# Tuning a nanobody against a dodecin domain protein

The target is a dodecin domain-containing protein from Actinomycetes. Its binding site spans one side of a helix and the neighbouring β-strands.

Target sequence: MSVQKAIDLSGSGETIQDAVSEALDRARETLEGITRFEVKDITGIVDGPHTAYQVEIRVWFTVLERMHG

Starting nanobody: EVQLVESGGGLVQAGGSLRLFCAASGFTLSSKSVAWLRQAPGKRREWVAYIDYDGSTNYADSVRDRFTISRDNAKNTVSLQMNSLKPEDTAIYFCAAVPFKLTGGGDYEEIYDHWGQGTQVTVSS

Folding the sequences together gives this model.
């Protein structure tokens, strides 16, 4: 039996795309069955001439043998 | 071989303190976030404390202000200082790792890629 679940996680990077990719790449290291994500929040940190980005994303994934928890 | 191993459990009187350790071998914890979970007799495993790889922490309400999670990347360990222990803290304590920063959903056991075998903590009255 498969069940869709969602977790919220954050990523960071030099661009918004880098921050999203960092979070997804890390999630793929342990989660199989990722089906979609949503960007929930984008924050920029300005440090002089440099800007760093953080994102919070919600990632949906499928769990196959969940009977109860 | 990739392993997490907990240590530091034991028997302690109520009001006492223990420090648990979670040591990784076969991989580097510096890029991982680590949670402590516990399972009391007859109960479901519950999340206790969390530290991400940038050092940000969060705690379950039942242990907030009594437990402190910390990491030592040079020793490849995470520890849980447990103060003011109560009989209700009696449980097997597990450490578990994920490669990402959780901001929600940490109760799902399926997300953790590494688990320790657990260490027993018993708090007597």
């Amino acid at each position: 039996m498969s069940v869709q679940k969602a977790i919220d996680l954050s990523g960071s990077g030099e661009t918004i795309q880098d921050a999203v990719s960092e979070a997804l790449d890390r999630a793929r290291e342990t989660l199989e069955g990722i089906t979609r994500f949503e960007v929930k929040d984008i924050t920029g940190i300005v440090d002089g001439p440099h800007t760093a980005y953080q994102v919070e994303i919600r990632v949906w994934f499928t769990v196959l043998e969940r009977m109860h928890g | 071989e990739v392993q997490l191993v907990e240590s530091g459990g034991g028997l302690v009187q109520a009001g006492g303190s223990l420090r648990l350790f979670c040591a990784a071998s076969g991989f580097t914890l510096s890029s991982k976030s680590v949670a402590w979970l516990r399972q009391a007799p007859g109960k479901r495993r519950e999340w206790v404390a969390y530290i991400d790889y940038d050092g940000s922490t969060n705690y379950a309400d039942s242990v907030r202000d009594r437990f402190t999670i910390s990491r030592d990347n040079a020793k490849n360990t995470v520890s849980l200082q447990m103060n003011s222990l109560k009989p209700e803290d009696t449980a097997i304590y597990f450490c578990a790792a994920v490669p990402f920063k959780l901001t929600g959903g940490g109760d799902y056991e399926e997300i953790y890629d590494h688990w320790g075998q657990g260490t027993q903590v018993t708090v007597s009255s």

Residues are numbered sequentially along each chain, not by an antibody scheme. All structures and outcomes here are computed predictions, untested by experiment. Each step mutates the best nanobody so far, called the parent, and target residues are marked as such.

## Step 1

What happens with Leu102 to Ile, Thr103 to Ile and Gly104 to Ser, all in CDR3?

Prediction: Computed binding is essentially unchanged, so the starting design remains the parent. Ile103 trades threonine's side-chain hydrogen bonds for broader packing against target Asp8, Leu9, Ser10 and Glu56, and Ser104 adds a hydrogen bond to target Asp8. Residue 102 loses its contact with target Ile7, so gains and losses may cancel.

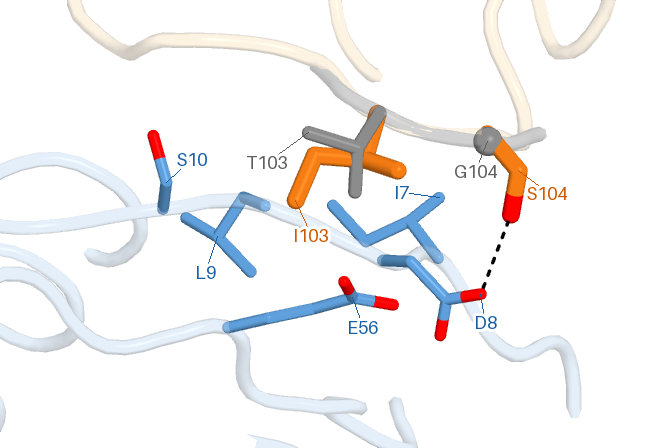
Thr103 to Ile and Gly104 to Ser near target Asp8 and Glu56, with old side chains gray, new ones orange and target residues blue. Each close-up shows one of several predicted models, with close polar atoms joined by dashes; some don't hold up in repeat predictions, and the text doesn't count them.

## Step 2

How do Lys32 to Ser in CDR1 and Phe100 to Tyr in CDR3 fare?

Prediction: Modelled affinity falls sharply, and no reliable complex emerges. In the parent, Lys32 has no steady partner, while Phe100 nestles among target Ile7, Leu9, Arg26, Ala27 and Thr30. A hydroxyl may suit this largely nonpolar pocket poorly, though neither mutation is tested alone.

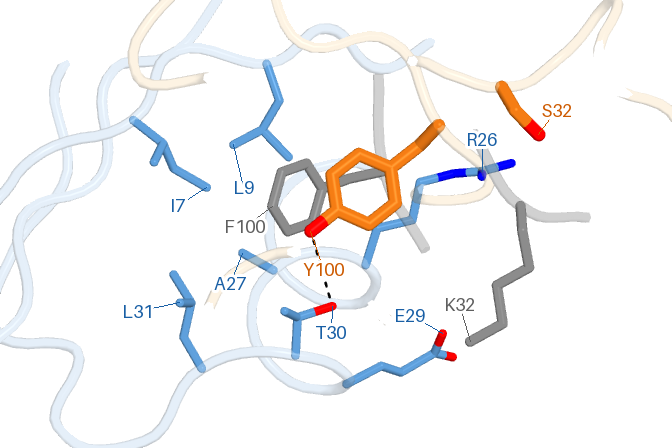
Phe100 to Tyr and Lys32 to Ser, with target Ile7, Leu9, Arg26 and Glu29.

## Step 3

What follows from Tyr53 to Asp in CDR2 and Thr103 to Glu?

Prediction: The calculation strongly disfavors the pair and cannot place the nanobody confidently. The parent's Tyr53 packs against target Arg26 and hydrogen-bonds to it, while Thr103 bonds to target Asp8 and Glu56. Losing the ring and bringing negative charge near two acids could both be costly.

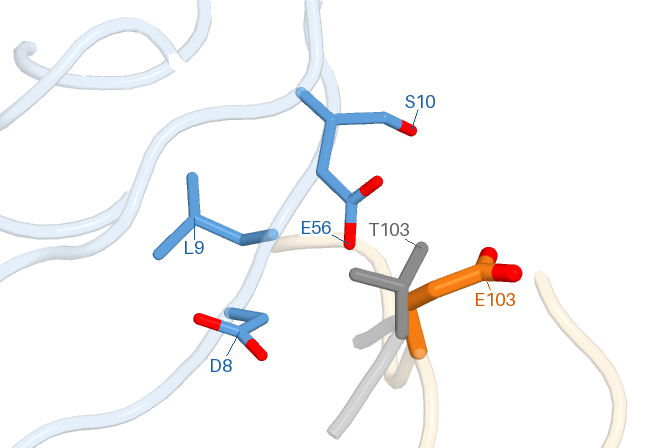
Thr103 to Glu, laid onto the parent's pose beside target Asp8 and Glu56.

## Step 4

What about Lys101 to Asn, Leu102 to Ile and Thr103 to Ile in CDR3?

Prediction: This variant is expected to be a weaker binder. Residues 101 and 102 keep their contacts with target Ser10 and Ile7, and Ile103 again packs broadly. However, Gly104 loses its backbone hydrogen bond to target Asp8, and Phe100 exchanges target Ile7 for Leu31, suggesting a less well seated loop.

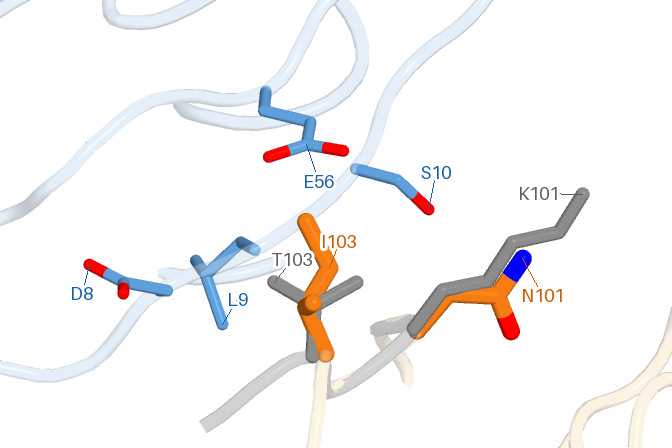
Thr103 to Ile and Lys101 to Asn, with target Asp8, Ser10 and Glu56.

## Step 5

How does Tyr53 to Ser combine with Leu102 to Ile and Gly104 to Ser?

Prediction: Predicted binding is reduced, and the pose is uncertain. Serine is probably too short to replace Tyr53 against target Arg26. The other two mutations are tolerated in step 1, but there Ile103 accompanies them.

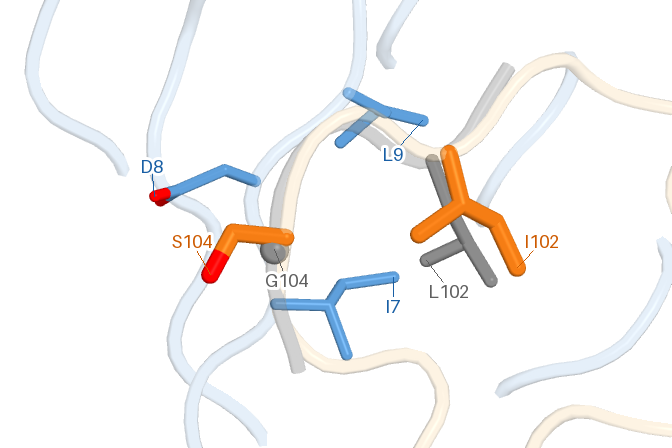
Gly104 to Ser and Leu102 to Ile, with target Ile7, Asp8 and Leu9.

## Step 6

What do Phe100 to Pro, Lys101 to Asp and Tyr112 to Val do in CDR3?

Prediction: They are predicted to be very harmful, leaving no dependable pose. Proline probably cannot fill the Phe100 pocket, and may distort the adjacent backbone, where Lys101 bonds to target Ser10. The parent's Tyr112 only grazes target Thr30.

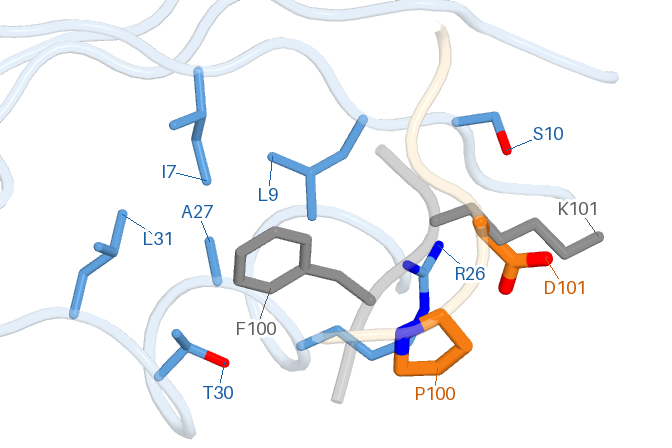
Phe100 to Pro and Lys101 to Asp, with target Leu9, Ser10 and Arg26.

## Step 7

What results from Thr103 to Ile, Gly104 to Ser and Asp113 to Gln in CDR3?

Prediction: Computed affinity rises, and this variant becomes the parent. Residues 103 and 104 keep their backbone hydrogen bonds to target Asp8, and the serine hydroxyl adds another. Ile103 packs across target Asp8, Leu9, Ser10 and Glu56. Gln113 rests against target Thr30, which aspartate only brushes, and Lys32 gains a salt bridge to target Glu29.

Unlike step 1, this variant keeps Leu102 and introduces Gln113. Either could account for the difference.

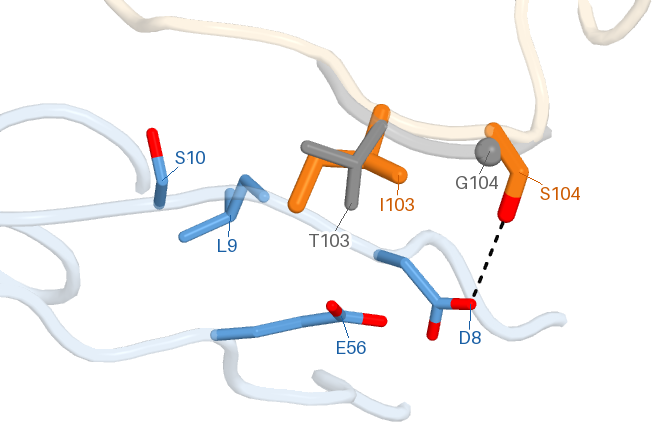
Thr103 to Ile and Gly104 to Ser, with target Asp8, Leu9, Ser10 and Glu56.

## Step 8

How does CDR3 respond to Gly105 to Tyr, Tyr108 to Leu and Glu110 to Trp?

Prediction: Predicted binding is greatly reduced. Trp110 packs against target Leu31 and Phe61 but forfeits the salt bridge to target Lys5. Leu108 lacks tyrosine's contact with target Ile7, and Tyr105 finds no steady partner. The nanobody shifts, breaking bonds to target Arg26 and Glu29, and its new contacts apparently do not compensate.

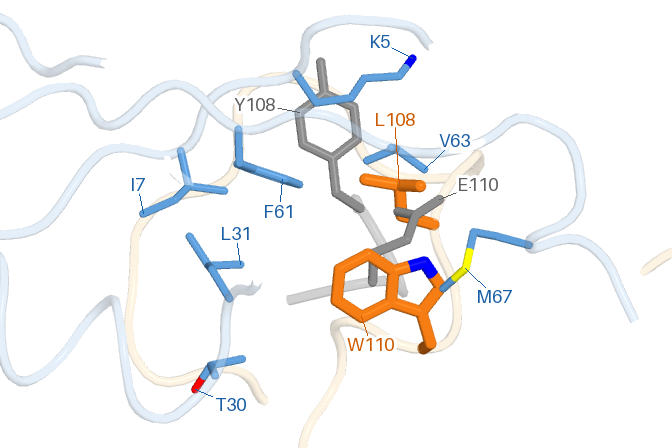
Glu110 to Trp and Tyr108 to Leu, with target Lys5, Leu31, Phe61 and Val63.

## Step 9

What do Lys101 to Asn and Leu102 to Ile do in this parent?

Prediction: The pair is disfavored by the calculation. Asn101 still hydrogen-bonds to target Ser10, but no longer backbone to backbone, and Ile102 loses leucine's packing against target Ile7. Pairing with the target strand may loosen, despite an extra bond from Ser104 to target Asp8.

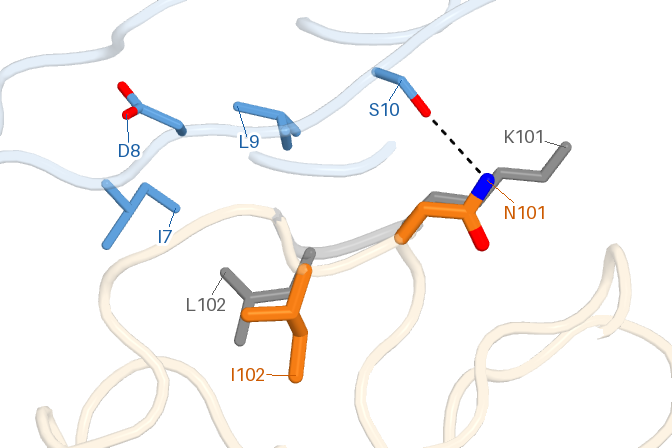
Lys101 to Asn and Leu102 to Ile, with target Ile7 through Ser10.

## Step 10

What comes of Leu102 to Tyr and Ile111 to Leu in CDR3?

Prediction: A much weaker binder is expected, with no trustworthy pose. Both original side chains touch target Ile7, and Ile111 also meets target Leu31. This nonpolar patch may be sensitive to size and branching, but either mutation could be responsible.

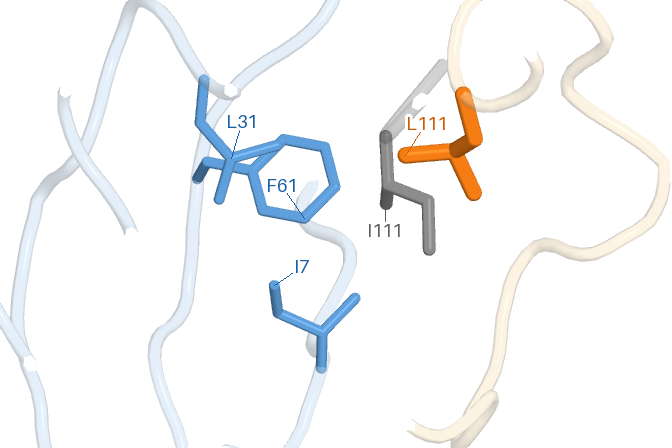
Ile111 to Leu, with target Ile7, Leu31 and Phe61.

## Step 11

How do Phe100 to Tyr, Tyr112 to Phe and Gln113 to Lys compare with the parent?

Prediction: Modelled affinity falls steeply, and the nanobody's placement is unclear. As in step 2, tyrosine may force a polar group into the Phe100 pocket. Tyr112 makes little contact, but replacing Gln113 beside target Thr30 could also contribute.

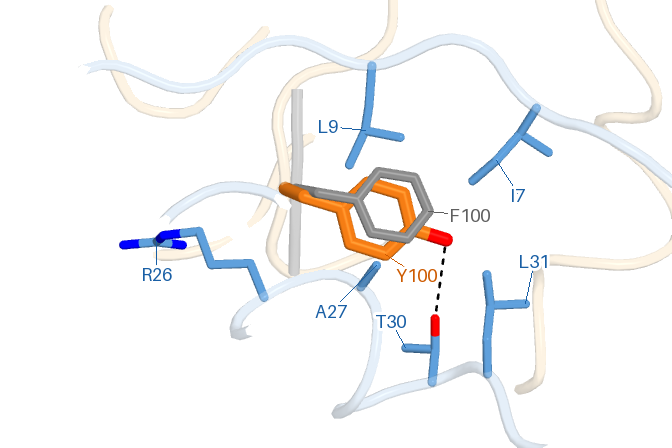
Phe100 to Tyr, with target Ile7, Leu9, Ala27 and Thr30.

## Step 12

What is the effect of Phe100 to Leu, Ile111 to Phe and Tyr112 to Ser?

Prediction: The combination is heavily disfavored by the calculation. Without a reliable pose, explanations are tentative: leucine may underfill the pocket between helix and strand, while Phe111 may crowd target Ile7 and Leu31.

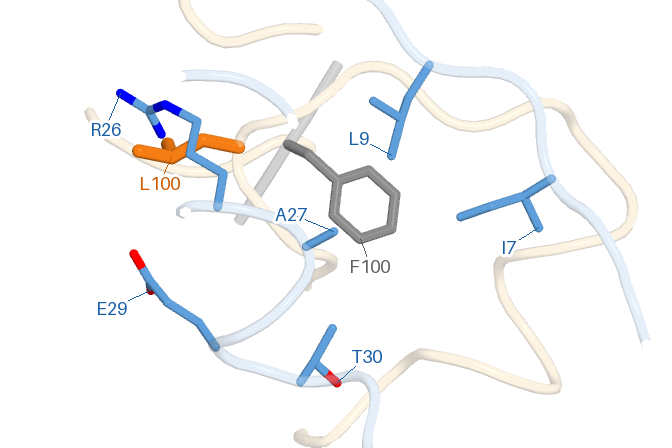
Phe100 to Leu, laid onto the parent's pose among target Ile7, Leu9, Arg26 and Thr30.

## Step 13

What happens when Lys32 to Tyr accompanies Leu102 to Ile?

Prediction: Together they are predicted to be harmful. Neutral Tyr32 loses the salt bridge to target Glu29 and gains no lasting contact, while Ile102 slips off target Ile7. Either loss could matter.

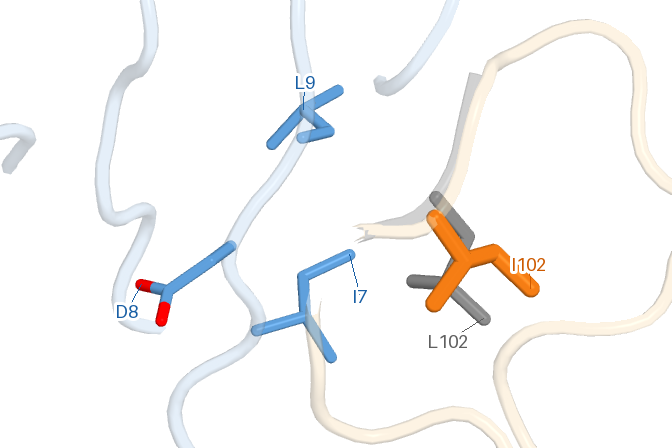
Leu102 to Ile, with target Ile7, Asp8 and Leu9.

## Step 14

How do Ile103 to Thr and Ser104 to Ile fare?

Prediction: Computed affinity falls substantially. Both backbone bonds to target Asp8 survive, but Thr103 gives up packing against target Leu9 and Ser10, and Ile104 cannot supply serine's side-chain hydrogen bond. Nanobody Ser31 also loses its bond to target Arg26. Threonine's restored hydrogen bonds appear insufficient to compensate.

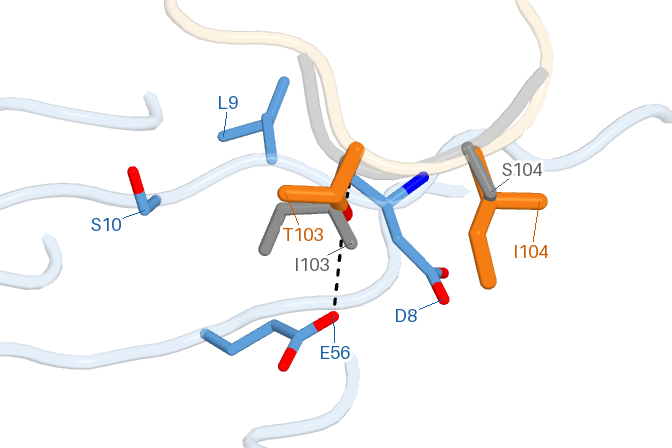
Ile103 to Thr and Ser104 to Ile, with target Asp8, Leu9, Ser10 and Glu56.

## Step 15

What about Ile103 to Ser and Ser104 to Gly?

Prediction: This is expected to be a far weaker binder. Ser103 bonds to the backbone of target Leu9 but covers less of the strand, Gly104 scarcely reaches target Asp8, and Leu102 leaves target Ile7. With step 14, this suggests that Ile103 and Ser104 are valuable together, without separating their roles.

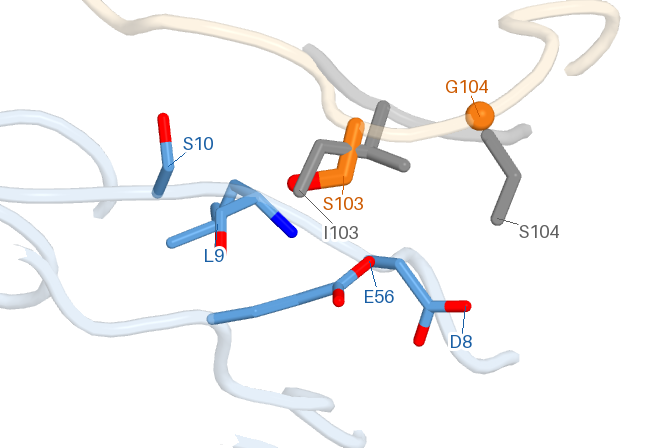
Ile103 to Ser and Ser104 to Gly, with target Asp8, Leu9, Ser10 and Glu56.

## Step 16

What follows from Leu102 to Ile and Gly106 to Leu in CDR3?

Prediction: Predicted binding is improved, and both mutations are kept. Ile102 maintains the packing against target Ile7, while residue 106 has no steady target contact before or after. Glu110 gains contacts with target Thr30 and Phe61, and Gln113 hydrogen-bonds to target Glu29. Meanwhile, Phe100 and Ile111 lose contacts with target Thr30, and Ile103 with target Ser10.

The contacts do not clearly explain the gain. Replacing a flexible glycine may help shape the loop.

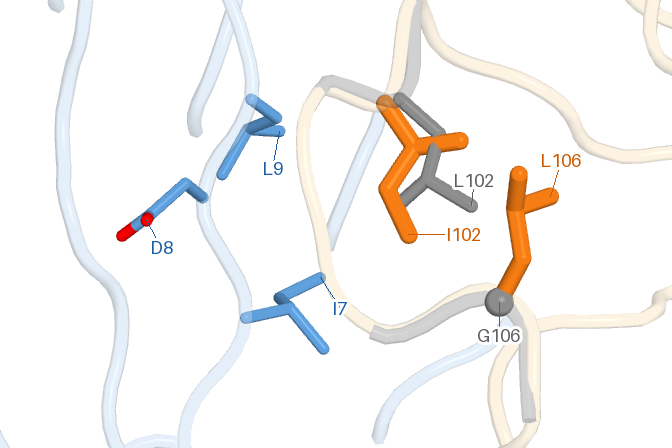
Leu102 to Ile and Gly106 to Leu, with target Ile7, Asp8 and Leu9.

## The resulting design

The best design carries Ile103, Ser104 and Gln113 from step 7, plus Ile102 and Leu106 from step 16. Its predicted binding is greatly improved over the start, and its interface is modelled with confidence.

Final nanobody: EVQLVESGGGLVQAGGSLRLFCAASGFTLSSKSVAWLRQAPGKRREWVAYIDYDGSTNYADSVRDRFTISRDNAKNTVSLQMNSLKPEDTAIYFCAAVPFKIISGLDYEEIYQHWGQGTQVTVSS

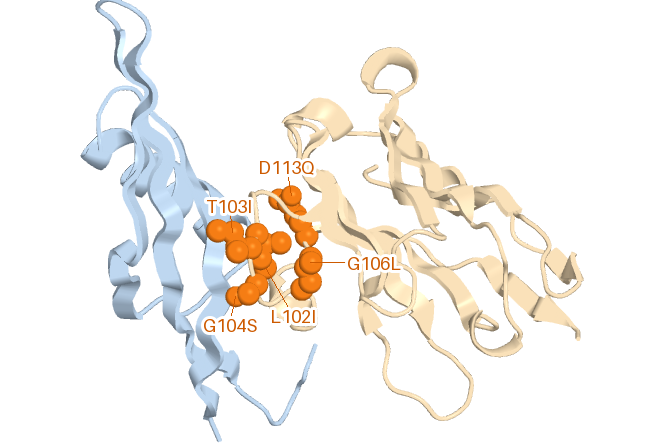
The final complex, with the target pale blue, the nanobody pale orange and side chains that differ from the start as orange spheres.

## What this target wants

The predictions favor a CDR3 whose backbone at 101, 103 and 104 pairs with target Ser10 and Asp8. Along that strand, they prefer a branched, nonpolar Ile103 together with a small, hydrogen-bonding Ser104. Phe100 fills the pocket between strand and helix, while Ile111, Tyr108 and an aliphatic residue at 102 cover target Ile7. Isoleucine at 102 appears in an improved design only alongside Leu106.

Around this core, the favored designs match the target's charged residues: Lys32 and Gln113 meet target Glu29, Tyr53 meets target Arg26, and Glu110 meets target Lys5.

Although every mutation is judged in combination, the calculations argue against replacing Phe100 or Ile111, shrinking Tyr53, placing an acid at 103, or trading the salt bridges for aromatic bulk.